A minibinder against a Paenibacillus taihuensis methyltransferase family protein

The starting design was a 73-residue minibinder that sat with one strand paired along the edge of a sheet in its target, a methyltransferase family protein from Paenibacillus taihuensis. All structures and outcomes described here are computed predictions, and none was measured experimentally.

Target sequence: MKAMYRNIHRVLKTGGYSVMFDVHPFMRPFSGEAGTLEVVKPYDKTGPIGDVPRYRWRVQDFVNAIVSSGLSLARLEEMYAVDGTFWVDESDDDVKQPSQAELDSYCDWKSNPLAALPQWLAVRSVK

Starting binder sequence: GYKLFEVPGDFDALDKLADYDPDSPEELAEAMGAQEVDVDADDEEELLAIARDIFEKAFKLKGYQDAFFAFDD

The binder's second strand made backbone hydrogen bonds from Phe68, Ala70 and Asp72 to target Phe21, Val19 and Tyr17. Its third helix lay across target Val19, Phe21 and Trp120. Its second helix and the preceding loop met the target helix bearing Asn7, Ile8, Arg10 and Val11, while its first helix reached the target loop around Pro53 and Tyr55.

1. With Phe68Trp/Asp72Leu installed, the design was predicted to prove an inferior binder to the parent sequence, meaning the best design so far. Both original residues had paired with the target backbone, at Phe21 and Tyr17, and the mutant had no reliable placement. Since the new residues could in principle make the same backbone bonds, those contacts did not explain the loss.

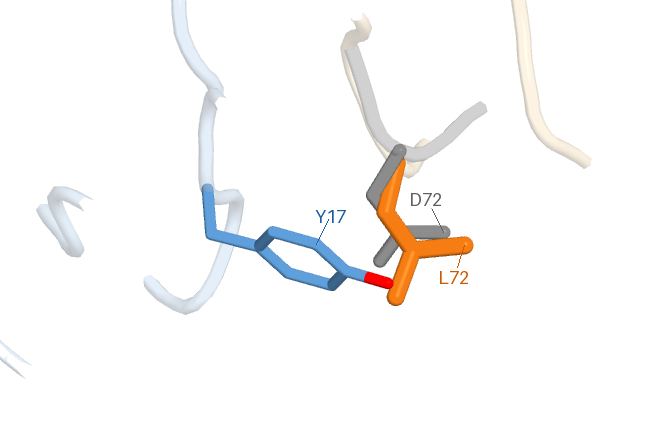
Asp72Leu is shown beside target Tyr17, with the old side chain gray, the new one orange and the target blue. Each close-up shows one of several predicted models, with close polar atoms joined by dashes; the text goes by what most predictions agree on, which may be fewer bonds.

2. Asp12Asn/Pro22Asn/Asp23His/Glu44Lys rendered the design far less potent in predicted binding, and no clear binding mode remained. In the parent sequence, Asp12 had hydrogen-bonded to target Trp57, Pro22 had rested on target Asn7 and Val11, and Asp23 and Glu44 had formed salt bridges with target Arg10 and Arg124. A lysine facing Arg124 may have been repelled, although any of the changes could have contributed.

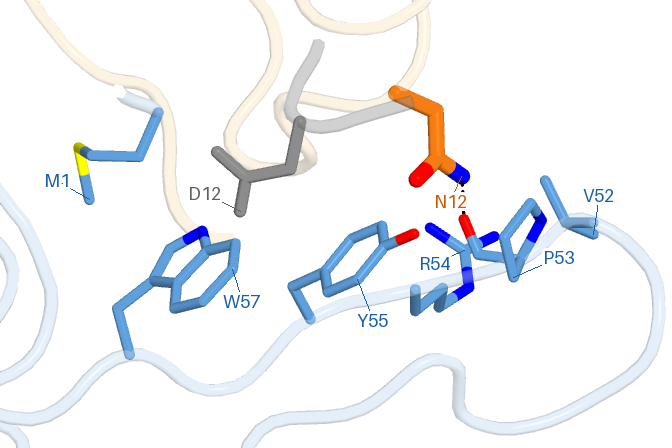
Asp12Asn is shown with target Pro53, Tyr55 and Trp57.

3. Once Asp21Leu/Leu28Glu/Asp73Glu was introduced, the design became a much weaker binder in the model and could not be placed with confidence. Binder Asp21 and Asp73 had met target Arg10 and Lys13, while Leu28 had nestled against target Asn7, Ile8 and Val11. Putting a carboxylate on that largely nonpolar helix face was a plausible cause.

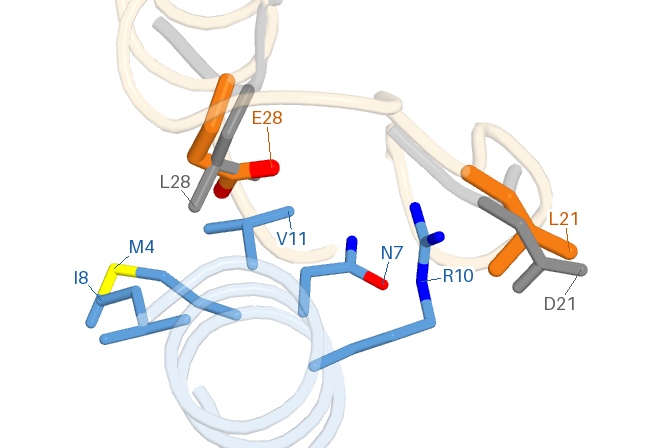
Leu28Glu and Asp21Leu are shown with target Asn7, Ile8, Arg10 and Val11.

4. With Asp21Met/Glu44Phe installed, the design was predicted to be a superior binder, and it became the parent sequence. Met21 kept the contact with target Arg10. Phe44 gave up the salt bridge to target Arg124 but lay against that residue, Val19 and Arg75, suggesting that this patch suited a ring able to cover valine and the flanks of arginines. Binder Glu45 also gained a salt bridge to target Arg75.

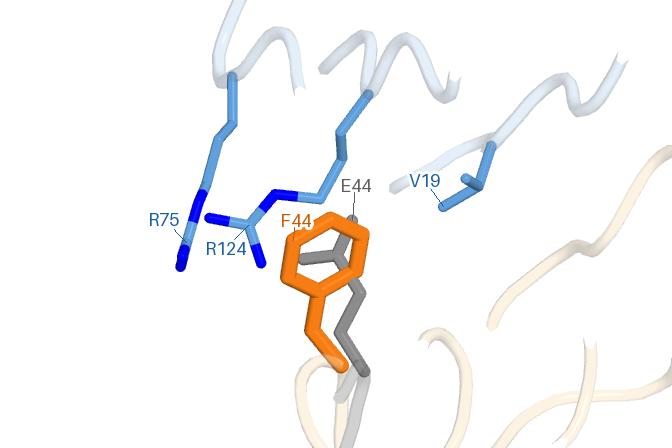
Glu44Phe is shown with target Val19, Arg75 and Arg124.

5. Arg52Tyr/Lys60Tyr/Leu61Phe/Phe71Trp made predicted binding far less potent, leaving no dependable pose. Binder Arg52 had bonded to the backbone of target Tyr80, Lys60 had touched target Glu90, and Phe71 had sat on target Ile8 and Ser18; Leu61 had no regular partner. So many new or enlarged rings may have crowded the interface or disturbed the binder's fold.

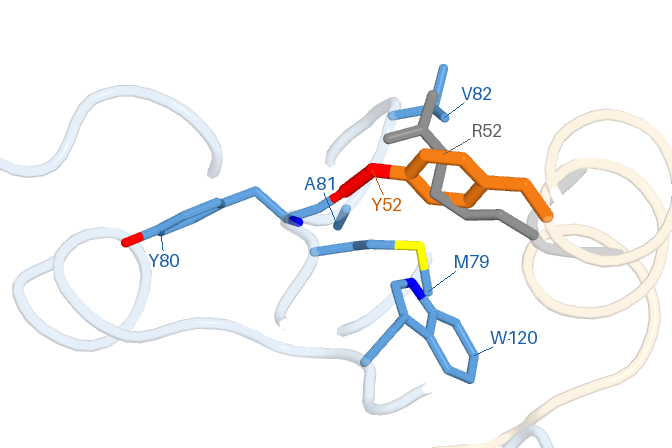
Arg52Tyr is shown with target Tyr80, Val82 and Trp120.

6. Once Leu4Tyr/Gly9Ile/Asp23Trp/Ala70Met was introduced, modelled binding became much weaker and the docking uncertain. Binder Leu4 had contacted target Phe21, Gly9 had grazed target Arg54, and Ala70 had paired with target Val19. Every change added bulk, perhaps more than the strand junction could hold, and Trp23 could not replace the salt bridge to target Arg10.

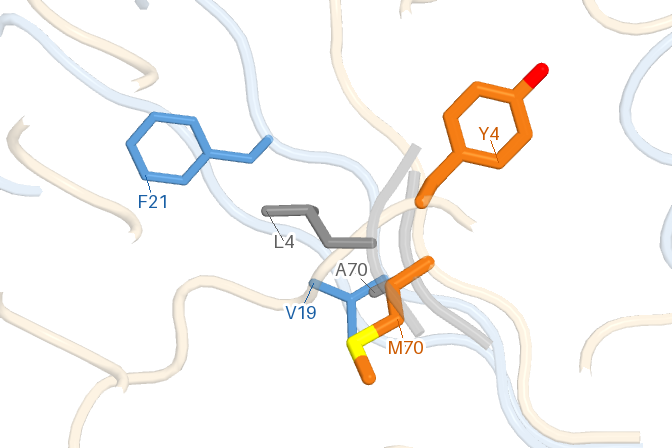
Ala70Met and Leu4Tyr are shown with target Val19 and Phe21.

7. With Leu28Arg/Ala51Val/Glu56Ala/Tyr64Phe installed, the design was computed to be a far inferior binder, without a settled position. Binder position 28 again brought a charge to target Ile8 and Val11, and Ala56 lacked the carboxylate that had bonded to target Trp120 and the backbone of Val82 and Asp83. These seemed likelier causes than the milder changes at 51 and 64, which had faced target Phe21 and Val23.

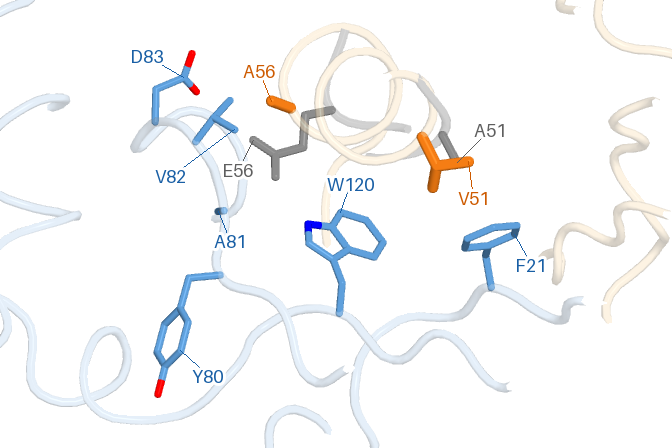
Glu56Ala and Ala51Val are shown with target Phe21, Val82, Asp83 and Trp120.

8. Arg52Gln rendered the design more potent in predicted binding and was carried forward. Like the arginine, Gln52 bonded to the backbone of target Tyr80 and touched Val82 and Trp120, but it also reached target Phe21 and Met79. The shorter, neutral amide probably suited these hydrophobic surroundings because it supplied the hydrogen bond without bringing in a charge.

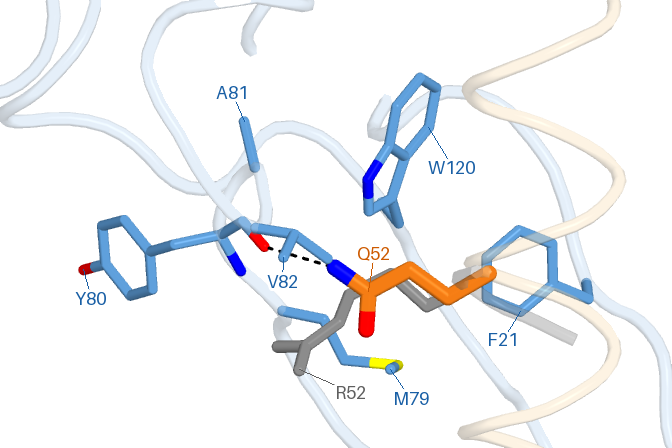
Arg52Gln is shown with target Phe21, Met79, Tyr80, Val82 and Trp120.

9. Once Leu17Gln/Phe44Tyr/Glu56Lys/Ala70Gly was introduced, the design became a weaker binder in the model. Gln17 let go of target Met4 and Asn7, and Lys56 lost the hydrogen bonds to target Val82 and Trp120. Tyr44 bonded to target Glu77 but left Arg75, while Gly70 preserved the strand pairing. The losses at binder positions 17 and 56 offered the readiest explanation.

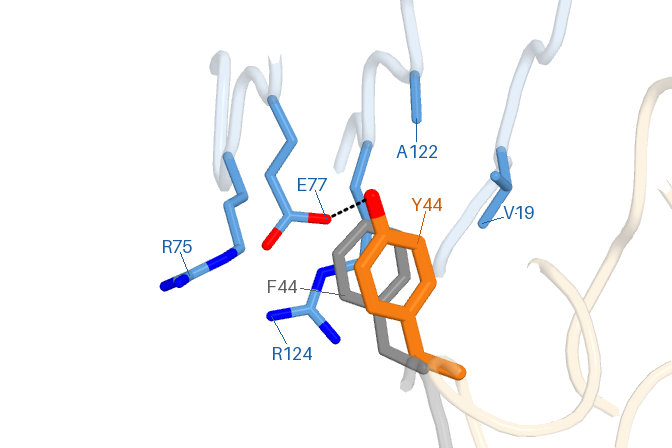
Phe44Tyr is shown with target Val19, Arg75, Glu77 and Arg124.

10. With Phe59Leu installed, the design was predicted to prove an inferior binder. This loop residue still touched target Phe86 and added Trp120, while binder Asp73 lost its backbone hydrogen bond to target Lys13. The local contacts did not account for the decline.

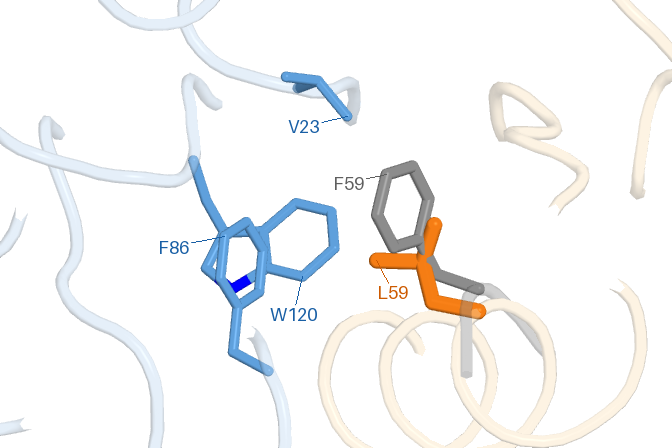
Phe59Leu is shown with target Val23, Phe86 and Trp120.

11. Ala67Phe/Phe68Trp/Phe69Leu made computed binding more potent, and the mutant became the parent sequence. On the pairing strand, Ala67 had touched only target Asp22, whereas Phe67 also reached Met4 and Met20. Binder Leu69 added target Ile8 to its contact with Met20, and Trp68 retained the backbone pairing with target Phe21. Together the changes may have better filled the hydrophobic space between the target's helix and sheet.

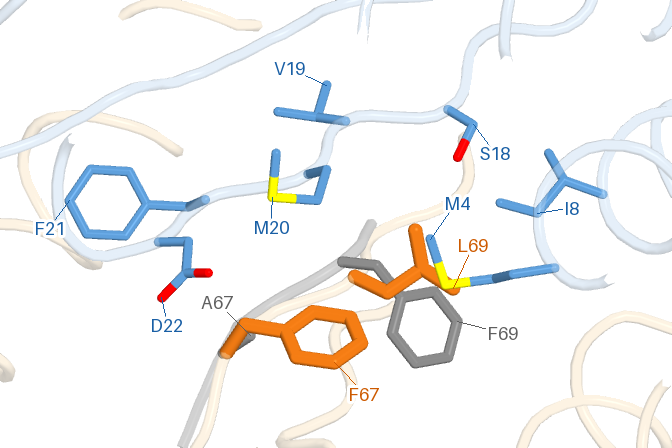
Phe69Leu and Ala67Phe are shown with target Met4, Ile8, Met20 and Asp22.

12. Once Phe11Ala/Ala51Ile/Phe55Gln/Phe59Tyr was introduced, predicted binding became tighter, and all four changes were kept. Phe11 had no consistent contact in the parent sequence, but Ala11 settled against target Pro48, Pro53 and Tyr55 and paired with the Pro53 backbone. Binder Pro8 and Asp15 gained hydrogen bonds to target Arg54 and Tyr55, so the smaller residue may have let the first helix seat more closely, although its effect was not isolated. Ile51 stayed on target Phe21, Gln55 kept only target Trp120, and Tyr59 had no lasting partner.

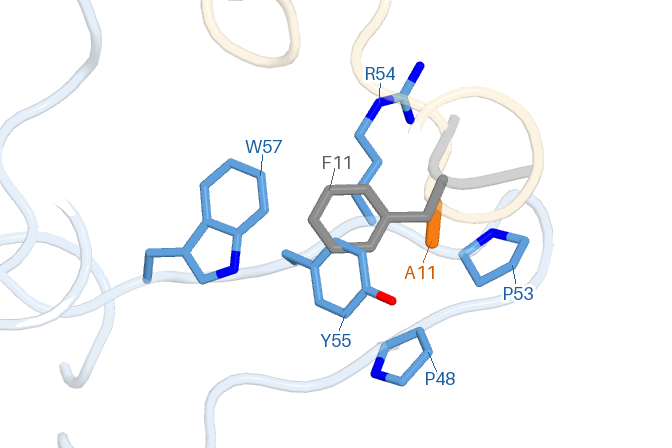
Phe11Ala is shown with target Pro48, Pro53 and Tyr55.

13. With Asp10Glu/Glu45Gln installed, the design was predicted to be a roughly equivalent binder, so the parent sequence stood. In the binder's loop, the longer Glu10 formed a salt bridge with target Arg54, while Gln45 surrendered the one to target Arg75. Binder Asp12 gained contacts as Ala11 lost its backbone pairing, and the gains and losses apparently cancelled.

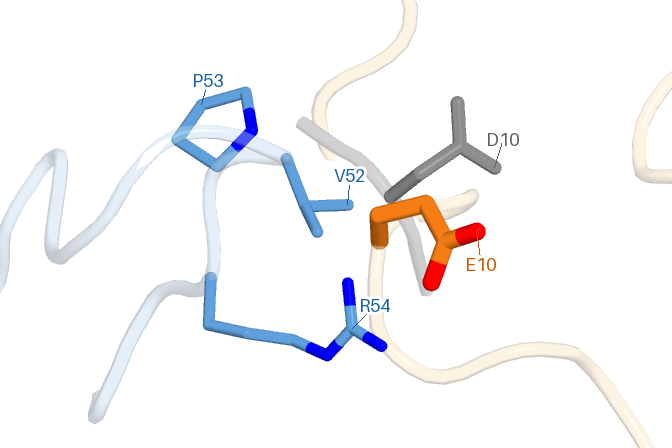
Asp10Glu is shown with target Val52, Pro53 and Arg54.

14. Asp10Ala/Asp73Glu left the design about equally potent in modelled binding and was not kept. Before and after, binder position 10 only skimmed target Val52, Pro53 and Arg54, and the terminal residue hardly reached target Lys13. Both side chains appeared peripheral.

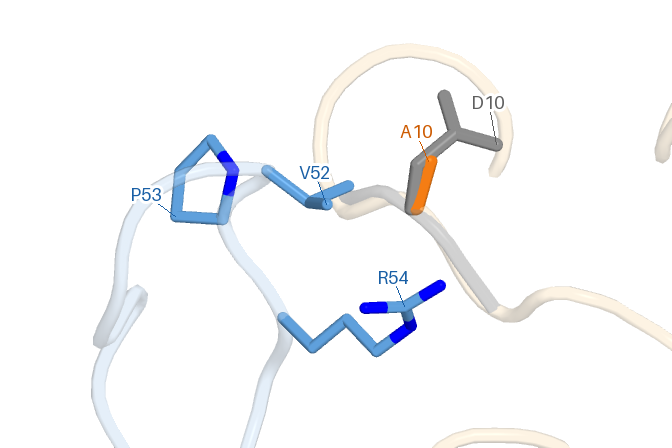
Asp10Ala is shown with target Val52, Pro53 and Arg54.

15. Once Asp15Asn/Asp23Gln/Leu48Phe was introduced, predicted binding became weaker. Asn15 maintained the hydrogen bond to target Tyr55, but Gln23 lost the salt bridge to target Arg10, and neighbouring binder Tyr20 and Pro22 lost backbone bonds to target Arg6 and Arg10. Phe48 kept target Glu77 and Ala122 but not Met79. A loosened loop, a poorer fit of the ring, or both may have been responsible.

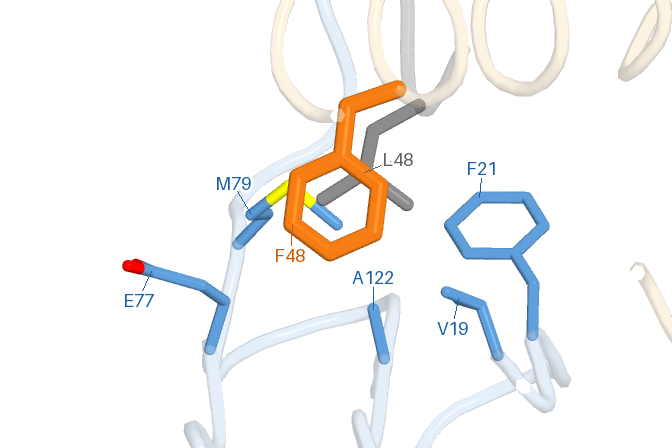
Leu48Phe is shown with target Glu77, Met79 and Ala122.

16. With Pro25Leu installed, the design was computed to bind about as well as the parent sequence, which was retained. Either residue, in the binder's second helix, rested on target Val11. Backbone bonds to target Arg6 disappeared while contacts with target Met4, Phe21 and Phe86 appeared elsewhere, possibly an even trade.

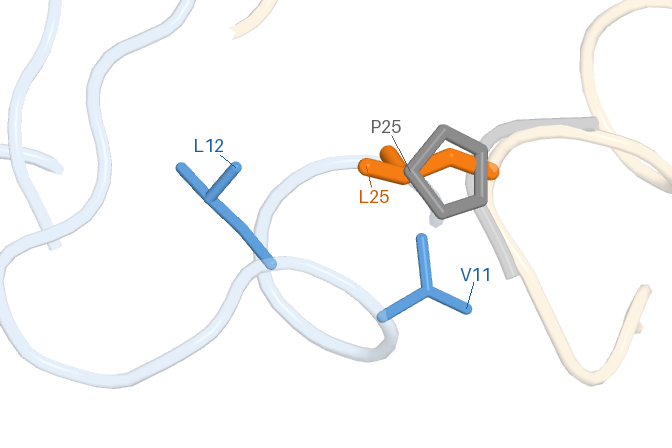
Pro25Leu is shown with target Val11 and Leu12.

17. Ala11Gly/Tyr59Ala/Leu69Ser rendered predicted binding far less potent, and no trustworthy arrangement emerged. Gly11 removed the methyl group beside target Pro48, Pro53 and Tyr55 and may have destabilized the binder's first helix. Ser69 put a small polar group where leucine had covered target Ile8. Binder Tyr59 had made no persistent target contact, though it might have supported the fold.

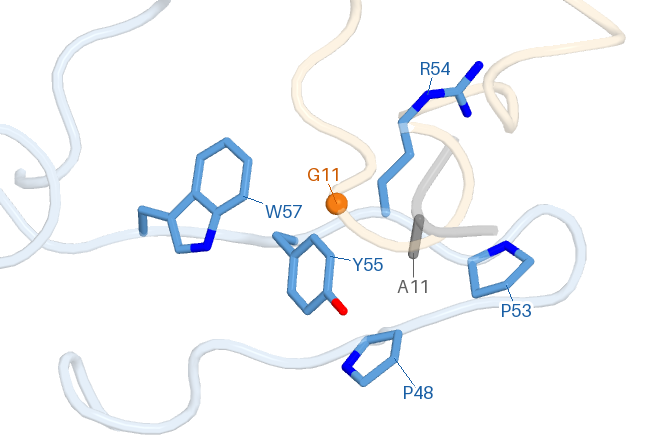
Ala11Gly, laid onto the earlier design's pose, is shown with target Pro48, Pro53 and Tyr55.

18. Once Ala11Lys/Gln65Asn was introduced, modelled binding became neither appreciably tighter nor weaker, and the parent sequence stayed. Lys11 reproduced the alanine's contacts, including the pairing with target Pro53, so the site apparently accepted a long, flexible side chain as well as a small one. In the binder's loop, Asn65 kept the contact with target Arg54 and the hydrogen bond to Arg56.

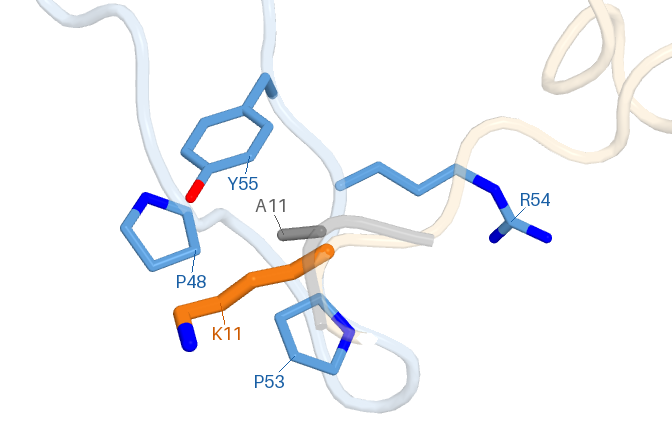
Ala11Lys is shown with target Pro48, Pro53, Arg54 and Tyr55.

The best design overall was mutant 12, which accumulated the changes of mutants 4, 8, 11 and 12. It had a well-defined modelled interface and was predicted to bind far better than the starting design.

Final binder sequence: GYKLFEVPGDADALDKLADYMPDSPEELAEAMGAQEVDVDADDFEELLAIIQDIQEKAYKLKGYQDFWLAFDD

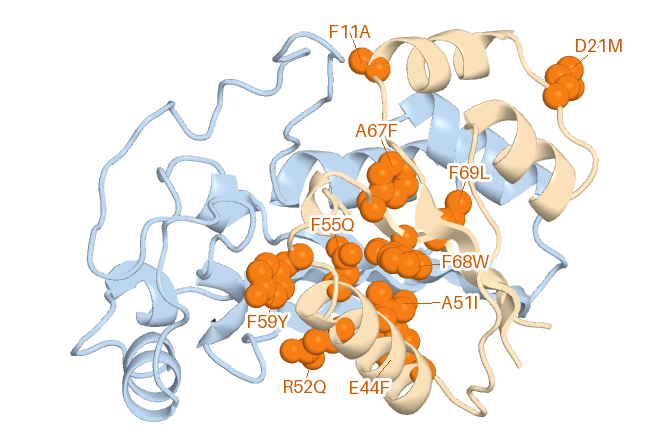
The whole final complex is shown with the target pale blue, the binder pale orange and the side chains that differ from the start as orange spheres.

The predictions favored a binder that paired a strand with target Tyr17, Val19 and Phe21 and surrounded that seam with hydrophobic side chains. Binder Phe67, Trp68 and Leu69 helped as a group, with Phe67 and Leu69 covering target Met4 and Ile8. On the third helix, the clearest preference was for neutral Gln52 over arginine beside target Tyr80 and Trp120. Evidence from combined changes also favored Phe44 over target Val19, Leu48 against target Met79, and Glu56 bonding to target Val82 and Trp120.

Away from the sheet, the predictions favored binder Asp23 opposite target Arg10, leucines at 17 and 28 against the target helix, and alanine or lysine at 11 beside target Pro53. Binder positions 10, 25, 65 and 73 tolerated substitution. Changes to avoid included a charge at 28, lysine at 44, loss of the carboxylate at 23 or 56, glycine at 11 together with serine at 69, and several bulky replacements at once, although each was seen only alongside other changes. Replacing Phe59 with leucine weakened predicted binding on its own.